# An antibody Fv against a flavodoxin domain-containing protein

The target is a flavodoxin domain-containing protein from Bacillaceae, and its sequence here may cover only one domain. Its site combines a helical surface, where isoleucines lie among charged and polar side chains, with neighbouring loops.

Target sequence: MSCLVILQSNTGNTRTFLEFLSKNSEQDLHVCEDFNCPPLSSFESIAFGTYTWGNGKIPSEIKQFVIDHHKELKDKKVLIFGSGSTIYPRFCGAVDGLLKICSDSKANIIRTVKFEQRFDESERDETDLYYLIDSIKHWSRPSTI

Starting Fv: VH: QVQLQQPGTDLVKPGASVKLSCKASGYTIADYFVHWVKQRPGQGLEWIGNIHASLGILNQNEKFKNKATLTVDKSSSTAYMHLSSLTSEDSAVYYCAIENHFLDYWGQGTTLTVSS VL: DIVMTQSQKFMSTSVGDRVSVTCKASQNVENDLAWYQQKPGQSPKALIYSAVIQDSGVPDRFTGSGSGTDFTLTISDVQSEDLTEYFCEQDKDVPYTFGGGTKLEIK

Structure prediction before any mutation:
Amino acid sequence: MSCLVILQSNTGNTRTFLEFLSKNSEQDLHVCEDFNCPPLSSFESIAFGTYTWGNGKIPSEIKQFVIDHHKELKDKKVLIFGSGSTIYPRFCGAVDGLLKICSDSKANIIRTVKFEQRFDESERDETDLYYLIDSIKHWSRPSTI
Amino acid sequence: QVQLQQPGTDLVKPGASVKLSCKASGYTIADYFVHWVKQRPGQGLEWIGNIHASLGILNQNEKFKNKATLTVDKSSSTAYMHLSSLTSEDSAVYYCAIENHFLDYWGQGTTLTVSS
Amino acid sequence: DIVMTQSQKFMSTSVGDRVSVTCKASQNVENDLAWYQQKPGQSPKALIYSAVIQDSGVPDRFTGSGSGTDFTLTISDVQSEDLTEYFCEQDKDVPYTFGGGTKLEIK
Repeated sequence: MSCLVILQSNTGNTRTFLEFLSKNSEQDLHVCEDFNCPPLSSFESIAFGTYTWGNGKIPSEIKQFVIDHHKELKDKKVLIFGSGSTIYPRFCGAVDGLLKICSDSKANIIRTVKFEQRFDESERDETDLYYLIDSIKHWSRPSTI
Repeated sequence: QVQLQQPGTDLVKPGASVKLSCKASGYTIADYFVHWVKQRPGQGLEWIGNIHASLGILNQNEKFKNKATLTVDKSSSTAYMHLSSLTSEDSAVYYCAIENHFLDYWGQGTTLTVSS
Repeated sequence: DIVMTQSQKFMSTSVGDRVSVTCKASQNVENDLAWYQQKPGQSPKALIYSAVIQDSGVPDRFTGSGSGTDFTLTISDVQSEDLTEYFCEQDKDVPYTFGGGTKLEIK
């Protein structure tokens, strides 16, 4: 157990990324959805999965969790992913919001991932998919220390 | 970087109306909550309200419901606040601010003077 | 309306000191609390958001703490440019409200 995934998914859309993340990770995933998670200090690699409300804001439970644990994020390898809809002005605004909080908390941001409703690798550009997979492998790779 | 341009001063007579402007550079201001804040000399900050034009959201401090009207012109990327029936109590600095996650970006403020 | 109280309007301090500015909300605002600095003749500048998160580009000496109703902005190793005014703001419920401000002055 070396990668923690903290997930807030409403309709299951955000959860659809987990299979792809697990398939391309170099270590097993511990998925936490109830926000009663193992200590973040036990992990080098943390992923946040969220969805976006129409107003672009971060859902309250995952926002509160990140704020409450912000000191533990320093130097962690962080991946942020989320579902949204292009019918709203700020596509996947919750991903951008978490990016700001994690960056201001001095996390090592490896990658952000935004997708329309459900994640579908077949709909992504081949070059982007290559770099996404590479990012997931880097994010999940254990430290040599 | 987001910049908000406000005219530096405006001088108006009591009983008149004024339309204060706040122009965003490089951004579509309609896609953000735009806030307006009043500050009288030597006093604190008062929140007037906010507007998100693309979502059609308007929130206003009840204290200002008959004083201030908030609008956005999407084509010019300019937010406006119309102040009516001006009195000396309306003499203040008026700030616009864009909410990205909180009030991250502030204009330099317009000093409104209502003089007799 | 949620009333935000900064009980000390003025605080005396010296360069190099540690100082704490307090803010109390009349009801629970969770972490929806921000701190602003305002220098004479300037617009407010954001320092801390979500009660505890330092905004990008803000010196490390500015830290925020608290949740619920009691909040503190701490300035370690006070610099001469820090001798100005600080406001808290809640953004949990409309109307958003500010504290009355606290001016830091040279002792």

Every structure here is a prediction, and every judgement about binding is drawn from those predictions, without measurement. Residues are numbered sequentially along each chain, not by an antibody scheme. Binder residues are marked heavy or light, and all others belong to the target.

At the start, the heavy chain covers the target's loops around Asn55, Pro89 and Arg90, while heavy Glu99 forms a salt bridge with Lys57. The light chain faces the helices, including Ile67, His70, Lys100, Ile101 and Asp104. Each variant is made from the best design so far, the incumbent, and compared with it.

## Light p.Asp55Ile

Light p.Asp55Ile, in CDR-L2, ranks about level with the incumbent and is not kept. The aspartate forms a salt bridge with Lys100 but also sits near the like charge of Asp104. Isoleucine only grazes both, so losing an attraction and a repulsion together may roughly cancel out. Nearby, light Ser56 gains hydrogen bonding to Asp104, and heavy Phe102 replaces heavy His101 and light Tyr49 against Lys100.

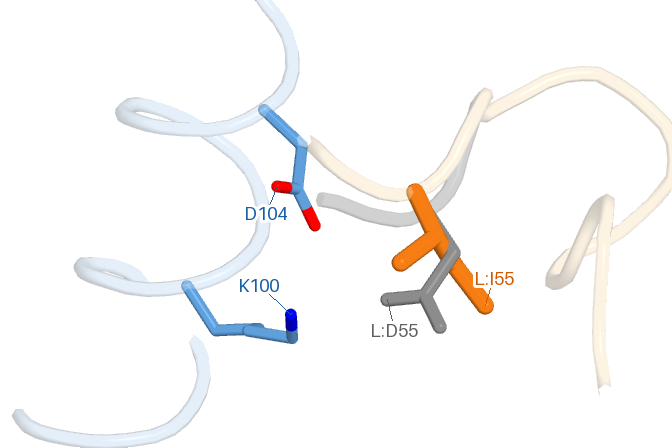
Light p.Asp55Ile is shown with the old side chain in gray, the new one in orange, and target Lys100 and Asp104 in blue. In every panel, a dashed line is a polar contact in that particular model; some don't hold up in repeat predictions, and the text doesn't count them.

## Heavy p.Phe102Tyr, light p.Tyr49Gln and light p.Ser50Trp

Combining heavy p.Phe102Tyr, light p.Tyr49Gln and light p.Ser50Trp gives a variant that ranks far worse. In the incumbent, the framework residue light Tyr49 lies against Lys100, Ile101 and Asp104 and hydrogen-bonds to the last. Light Ser50 rests on Ile67, and heavy Phe102 just reaches Lys100. The variant cannot be placed reliably on the target. Loss of the tyrosine ring or crowding by tryptophan could be responsible, but the effects cannot be separated.

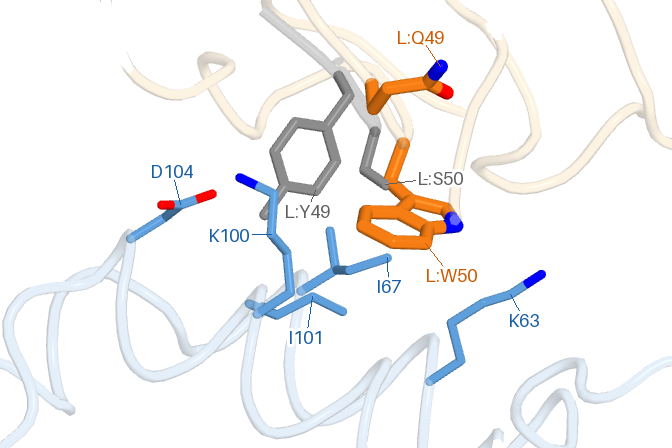
Light p.Ser50Trp and light p.Tyr49Gln appear with target Lys63, Ile67, Lys100, Ile101 and Asp104.

## Heavy p.Asp104Tyr, light p.Tyr49Asp and light p.Asp55Thr

With heavy p.Asp104Tyr, light p.Tyr49Asp and light p.Asp55Thr, the Fv greatly underperforms in silico. Heavy Asp104, in CDR-H3, hardly meets Lys100, whereas the two original light residues supply aromatic packing and a salt bridge there. No dependable complex emerges for the variant. A new carboxylate near target Asp104 may be repelled, though no single change can be blamed.

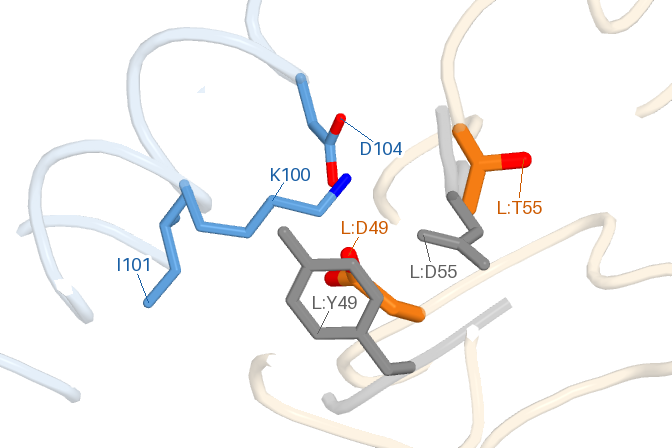
Light p.Tyr49Asp and light p.Asp55Thr are drawn beside target Lys100, Ile101 and Asp104.

## Light p.Ile53Phe

Light p.Ile53Phe makes the Fv far less likely to bind, by the model. The CDR-L2 isoleucine nestles against His70 and Ile101, while phenylalanine leaves the binding geometry uncertain. Both are hydrophobic, so the likely difficulty is fitting a larger, flat ring into the space.

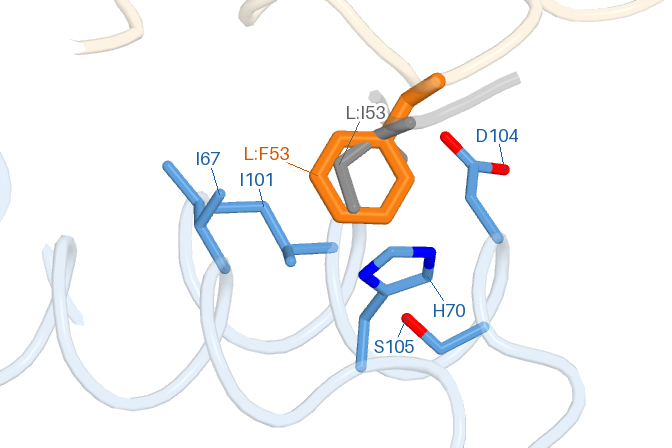
Light p.Ile53Phe is shown among target Ile67, His70, Ile101, Asp104 and Ser105.

## Heavy p.Phe33Tyr, light p.Asp55Asn and light p.Tyr96Phe

The variant carrying heavy p.Phe33Tyr, light p.Asp55Asn and light p.Tyr96Phe ranks better and becomes the incumbent. Light Asn55 exchanges the salt bridge to Lys100 for a hydrogen bond, keeping a polar partner for the lysine without a negative charge beside Asp104. Heavy Phe102 takes over packing against Lys100 from heavy His101.

In CDR-H1, heavy residue 33 shifts its faint contact from Lys57 to target Asn55. In CDR-L3, light residue 96 loses its marginal contact with Lys57. Relief of repulsion is a plausible reason for the gain, but the credit belongs to the three changes jointly.

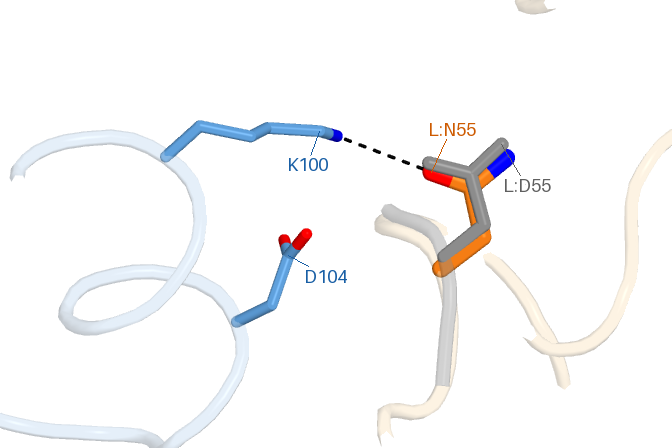
Light p.Asp55Asn appears beside target Lys100 and Asp104.

## Light p.Tyr49Asp

Alone, light p.Tyr49Asp ranks far worse than the new incumbent. Tyrosine spans Lys100, Ile101 and Asp104, but the aspartate variant has no trustworthy placement. A short acid probably covers too little of this surface and may repel Asp104, to which tyrosine donates a hydrogen bond.

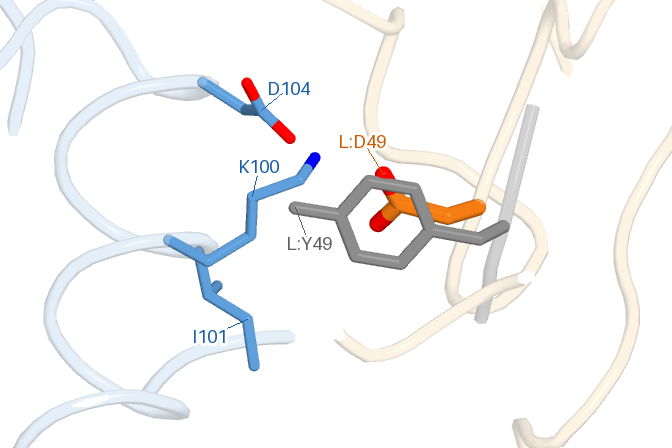
Light p.Tyr49Asp is drawn with target Lys100, Ile101 and Asp104.

## Light p.Tyr49Phe

Light p.Tyr49Phe underperforms in silico by a wide margin. Phenylalanine preserves the ring but lacks the hydroxyl that bonds to Asp104, and the predicted complex is again unreliable. Aromatic packing alone therefore seems insufficient here.

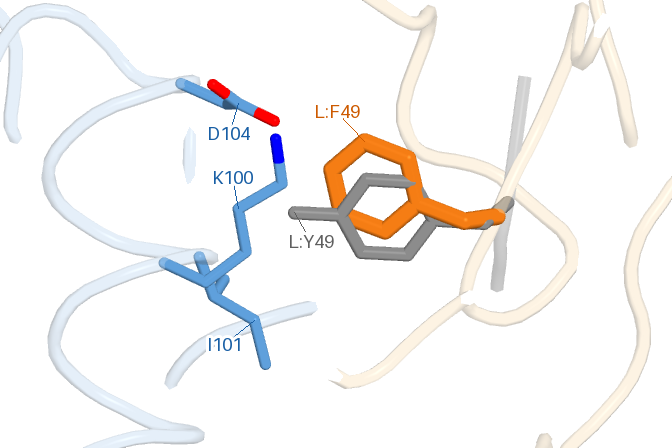
Target Lys100, Ile101 and Asp104 accompany light p.Tyr49Phe.

## Light p.Ser56Ile

Light p.Ser56Ile, in CDR-L2, ranks worse. Serine and isoleucine both merely brush Lys100 and Asp104, and heavy Asn100 gains a backbone hydrogen bond to Arg90. These contacts do not explain the decline, although a hydrophobic group may suit this charged edge poorly.

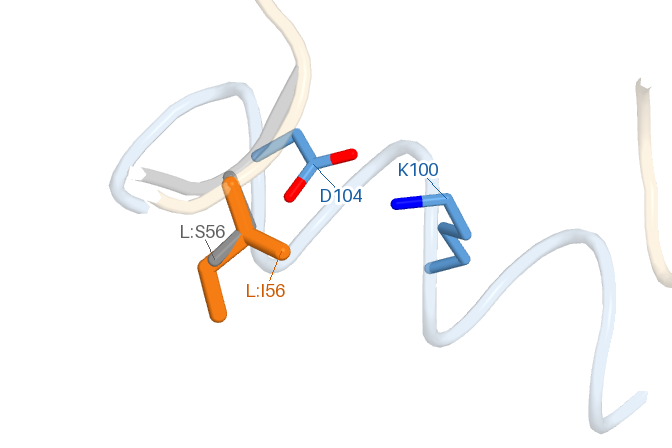
Light p.Ser56Ile is shown near target Lys100 and Asp104.

## Light p.Asn31Gln, p.Val52Tyr and p.Ile53Asp

Together, light p.Asn31Gln, p.Val52Tyr and p.Ile53Asp leave the Fv much less likely to bind, by the model. In the incumbent, light Asn31 of CDR-L1 hydrogen-bonds to Gln64 and touches Ile67. Light Val52 leans on His70, and light Ile53 on both His70 and Ile101. The variant's own contacts are too uncertain to read. Burying a charge against Ile101 could be costly, but the two enlarged side chains may also contribute.

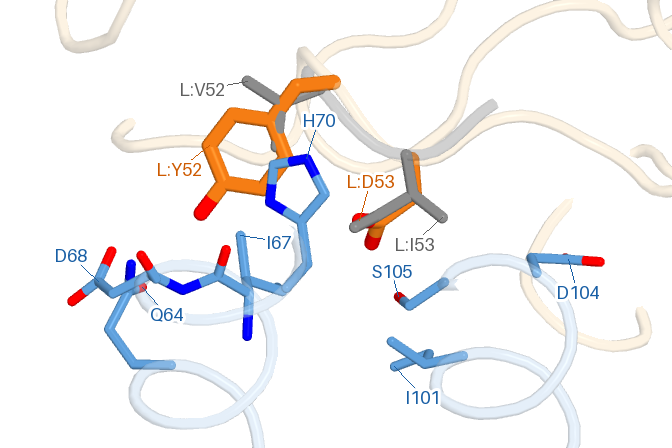
Light p.Ile53Asp and p.Val52Tyr, with the variant superimposed on the earlier design's pose, appear near target residues including Ile67, His70 and Ile101.

## Heavy p.Tyr32Phe, heavy p.His101Asn and light p.Ile53Phe

Heavy p.Tyr32Phe, heavy p.His101Asn and light p.Ile53Phe jointly rank far worse. The original heavy residues lie against Arg90 and Gly97, respectively, and light Ile53 against His70 and Ile101. No convincing arrangement is predicted afterwards. Since the light change is very damaging alone in the starting design, this result says little about either heavy change.

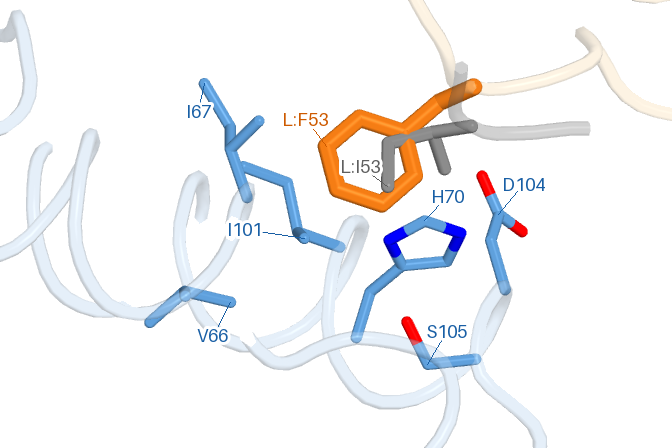
Light p.Ile53Phe is drawn with target residues including Val66, Ile67, His70 and Ile101.

## Heavy p.His52Leu

Heavy p.His52Leu outperforms the incumbent in silico and is carried forward. This CDR-H2 position touches Pro89 as histidine and settles against target Asn55 as leucine. Heavy His101 also gains a hydrogen bond to Arg90. A flexible aliphatic side chain may fit this loop surface better than a polar ring.

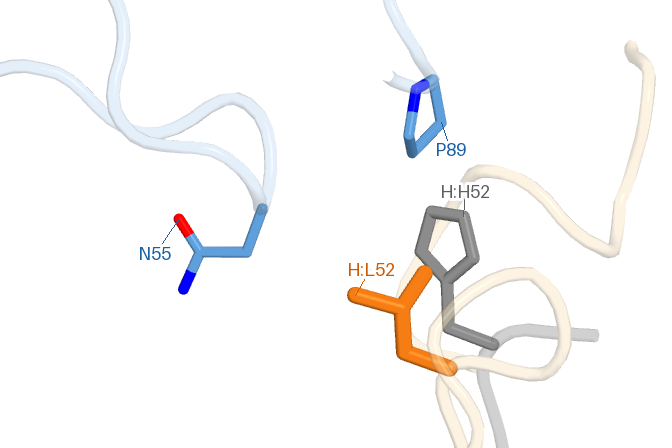
Heavy p.His52Leu appears with target Asn55 and Pro89.

## Light p.Lys92Glu

Light p.Lys92Glu, a charge reversal in CDR-L3, ranks worse. Neither side chain keeps a consistent contact with the target. The hydrogen bond from heavy His101 to Arg90 disappears, but whether that indirect loss causes the decline is unclear.

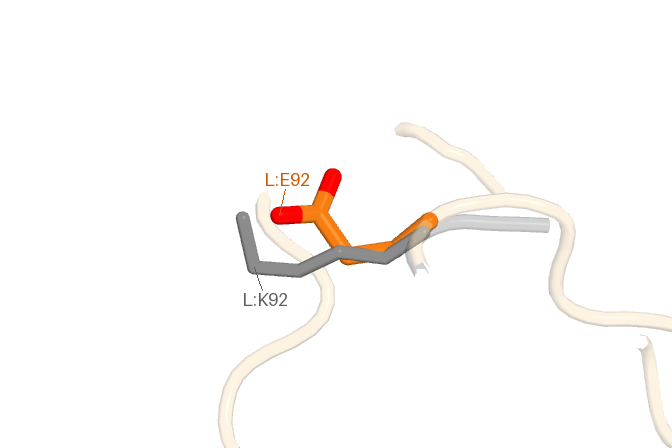
Light p.Lys92Glu is shown with no target residue near enough to draw.

## Heavy p.Ile57Glu

By the model, heavy p.Ile57Glu makes the Fv more likely to bind, and this variant becomes the incumbent. Neither residue at this CDR-H2 position engages the target steadily, so the benefit appears indirect. New hydrogen bonds join heavy Tyr33 to target Asn55 and light Tyr49 to the backbone of Lys100. Heavy His101 loses its bonds to Arg90 and the Gly97 backbone, suggesting that neither is essential. The contacts do not reveal how glutamate brings this about.

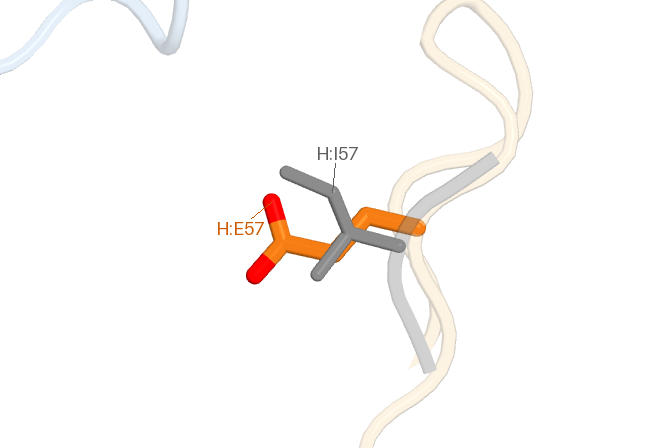
Heavy p.Ile57Glu appears without target residues, none being close enough to include.

## Light p.Ile53Leu

Light p.Ile53Leu underperforms in silico, so the incumbent stays. Leucine still meets His70 and Ile101, but light Tyr49 loses its hydrogen bond to the Lys100 backbone. The two side chains are isomers, which suggests that the position of the branch matters, perhaps by influencing how the nearby tyrosine sits.

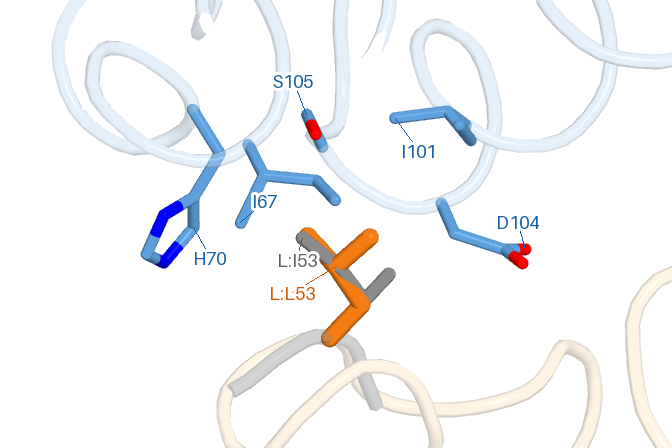
Light p.Ile53Leu is shown among target Ile67, His70, Ile101, Asp104 and Ser105.

## The resulting design

The best design overall carries heavy p.Phe33Tyr, p.His52Leu and p.Ile57Glu, with light p.Asp55Asn and p.Tyr96Phe. It ranks far better than the start, and its interface is predicted with confidence.

Final Fv: VH: QVQLQQPGTDLVKPGASVKLSCKASGYTIADYYVHWVKQRPGQGLEWIGNILASLGELNQNEKFKNKATLTVDKSSSTAYMHLSSLTSEDSAVYYCAIENHFLDYWGQGTTLTVSS VL: DIVMTQSQKFMSTSVGDRVSVTCKASQNVENDLAWYQQKPGQSPKALIYSAVIQNSGVPDRFTGSGSGTDFTLTISDVQSEDLTEYFCEQDKDVPFTFGGGTKLEIK

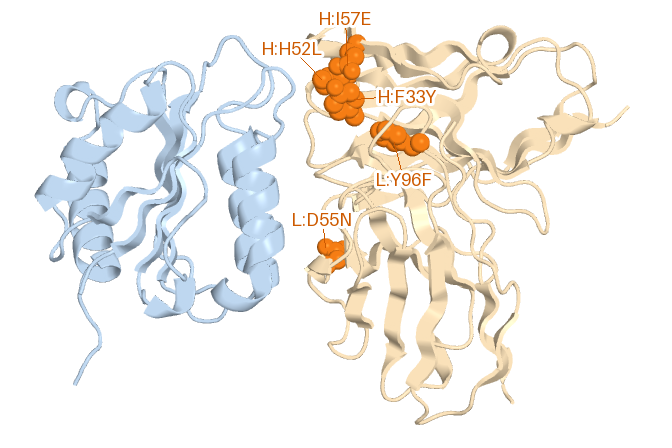
The whole complex shows the target in pale blue, the binder in pale orange, and side chains differing from the start as orange spheres.

## What this target wants from a binder

On the helices, the predictions favor tyrosine at light 49, whose ring packs against Lys100 and Asp104 while its hydroxyl forms hydrogen bonds. They favor isoleucine at light 53, against His70 and Ile101, even over leucine. Light 55 appears not to need a salt bridge, and a neutral asparagine suits its place beside Lys100 and Asp104, although that change is never tested alone.

On the loops, the favored design sets heavy Leu52 and heavy Tyr33 against target Asn55, with only the leucine's benefit isolated. It retains heavy Glu99 paired with Lys57, heavy Tyr32 and heavy Asn100 at Arg90, and packing around Pro89. Away from direct contact, the predictions prefer glutamate to isoleucine at heavy 57, and lysine to glutamate at light 92.

They argue most strongly against an acid or a ring without its hydroxyl at light 49, and against phenylalanine at light 53. Isoleucine at light 56 is also disfavored. On this helical surface, even chemically conservative changes can carry a large predicted cost.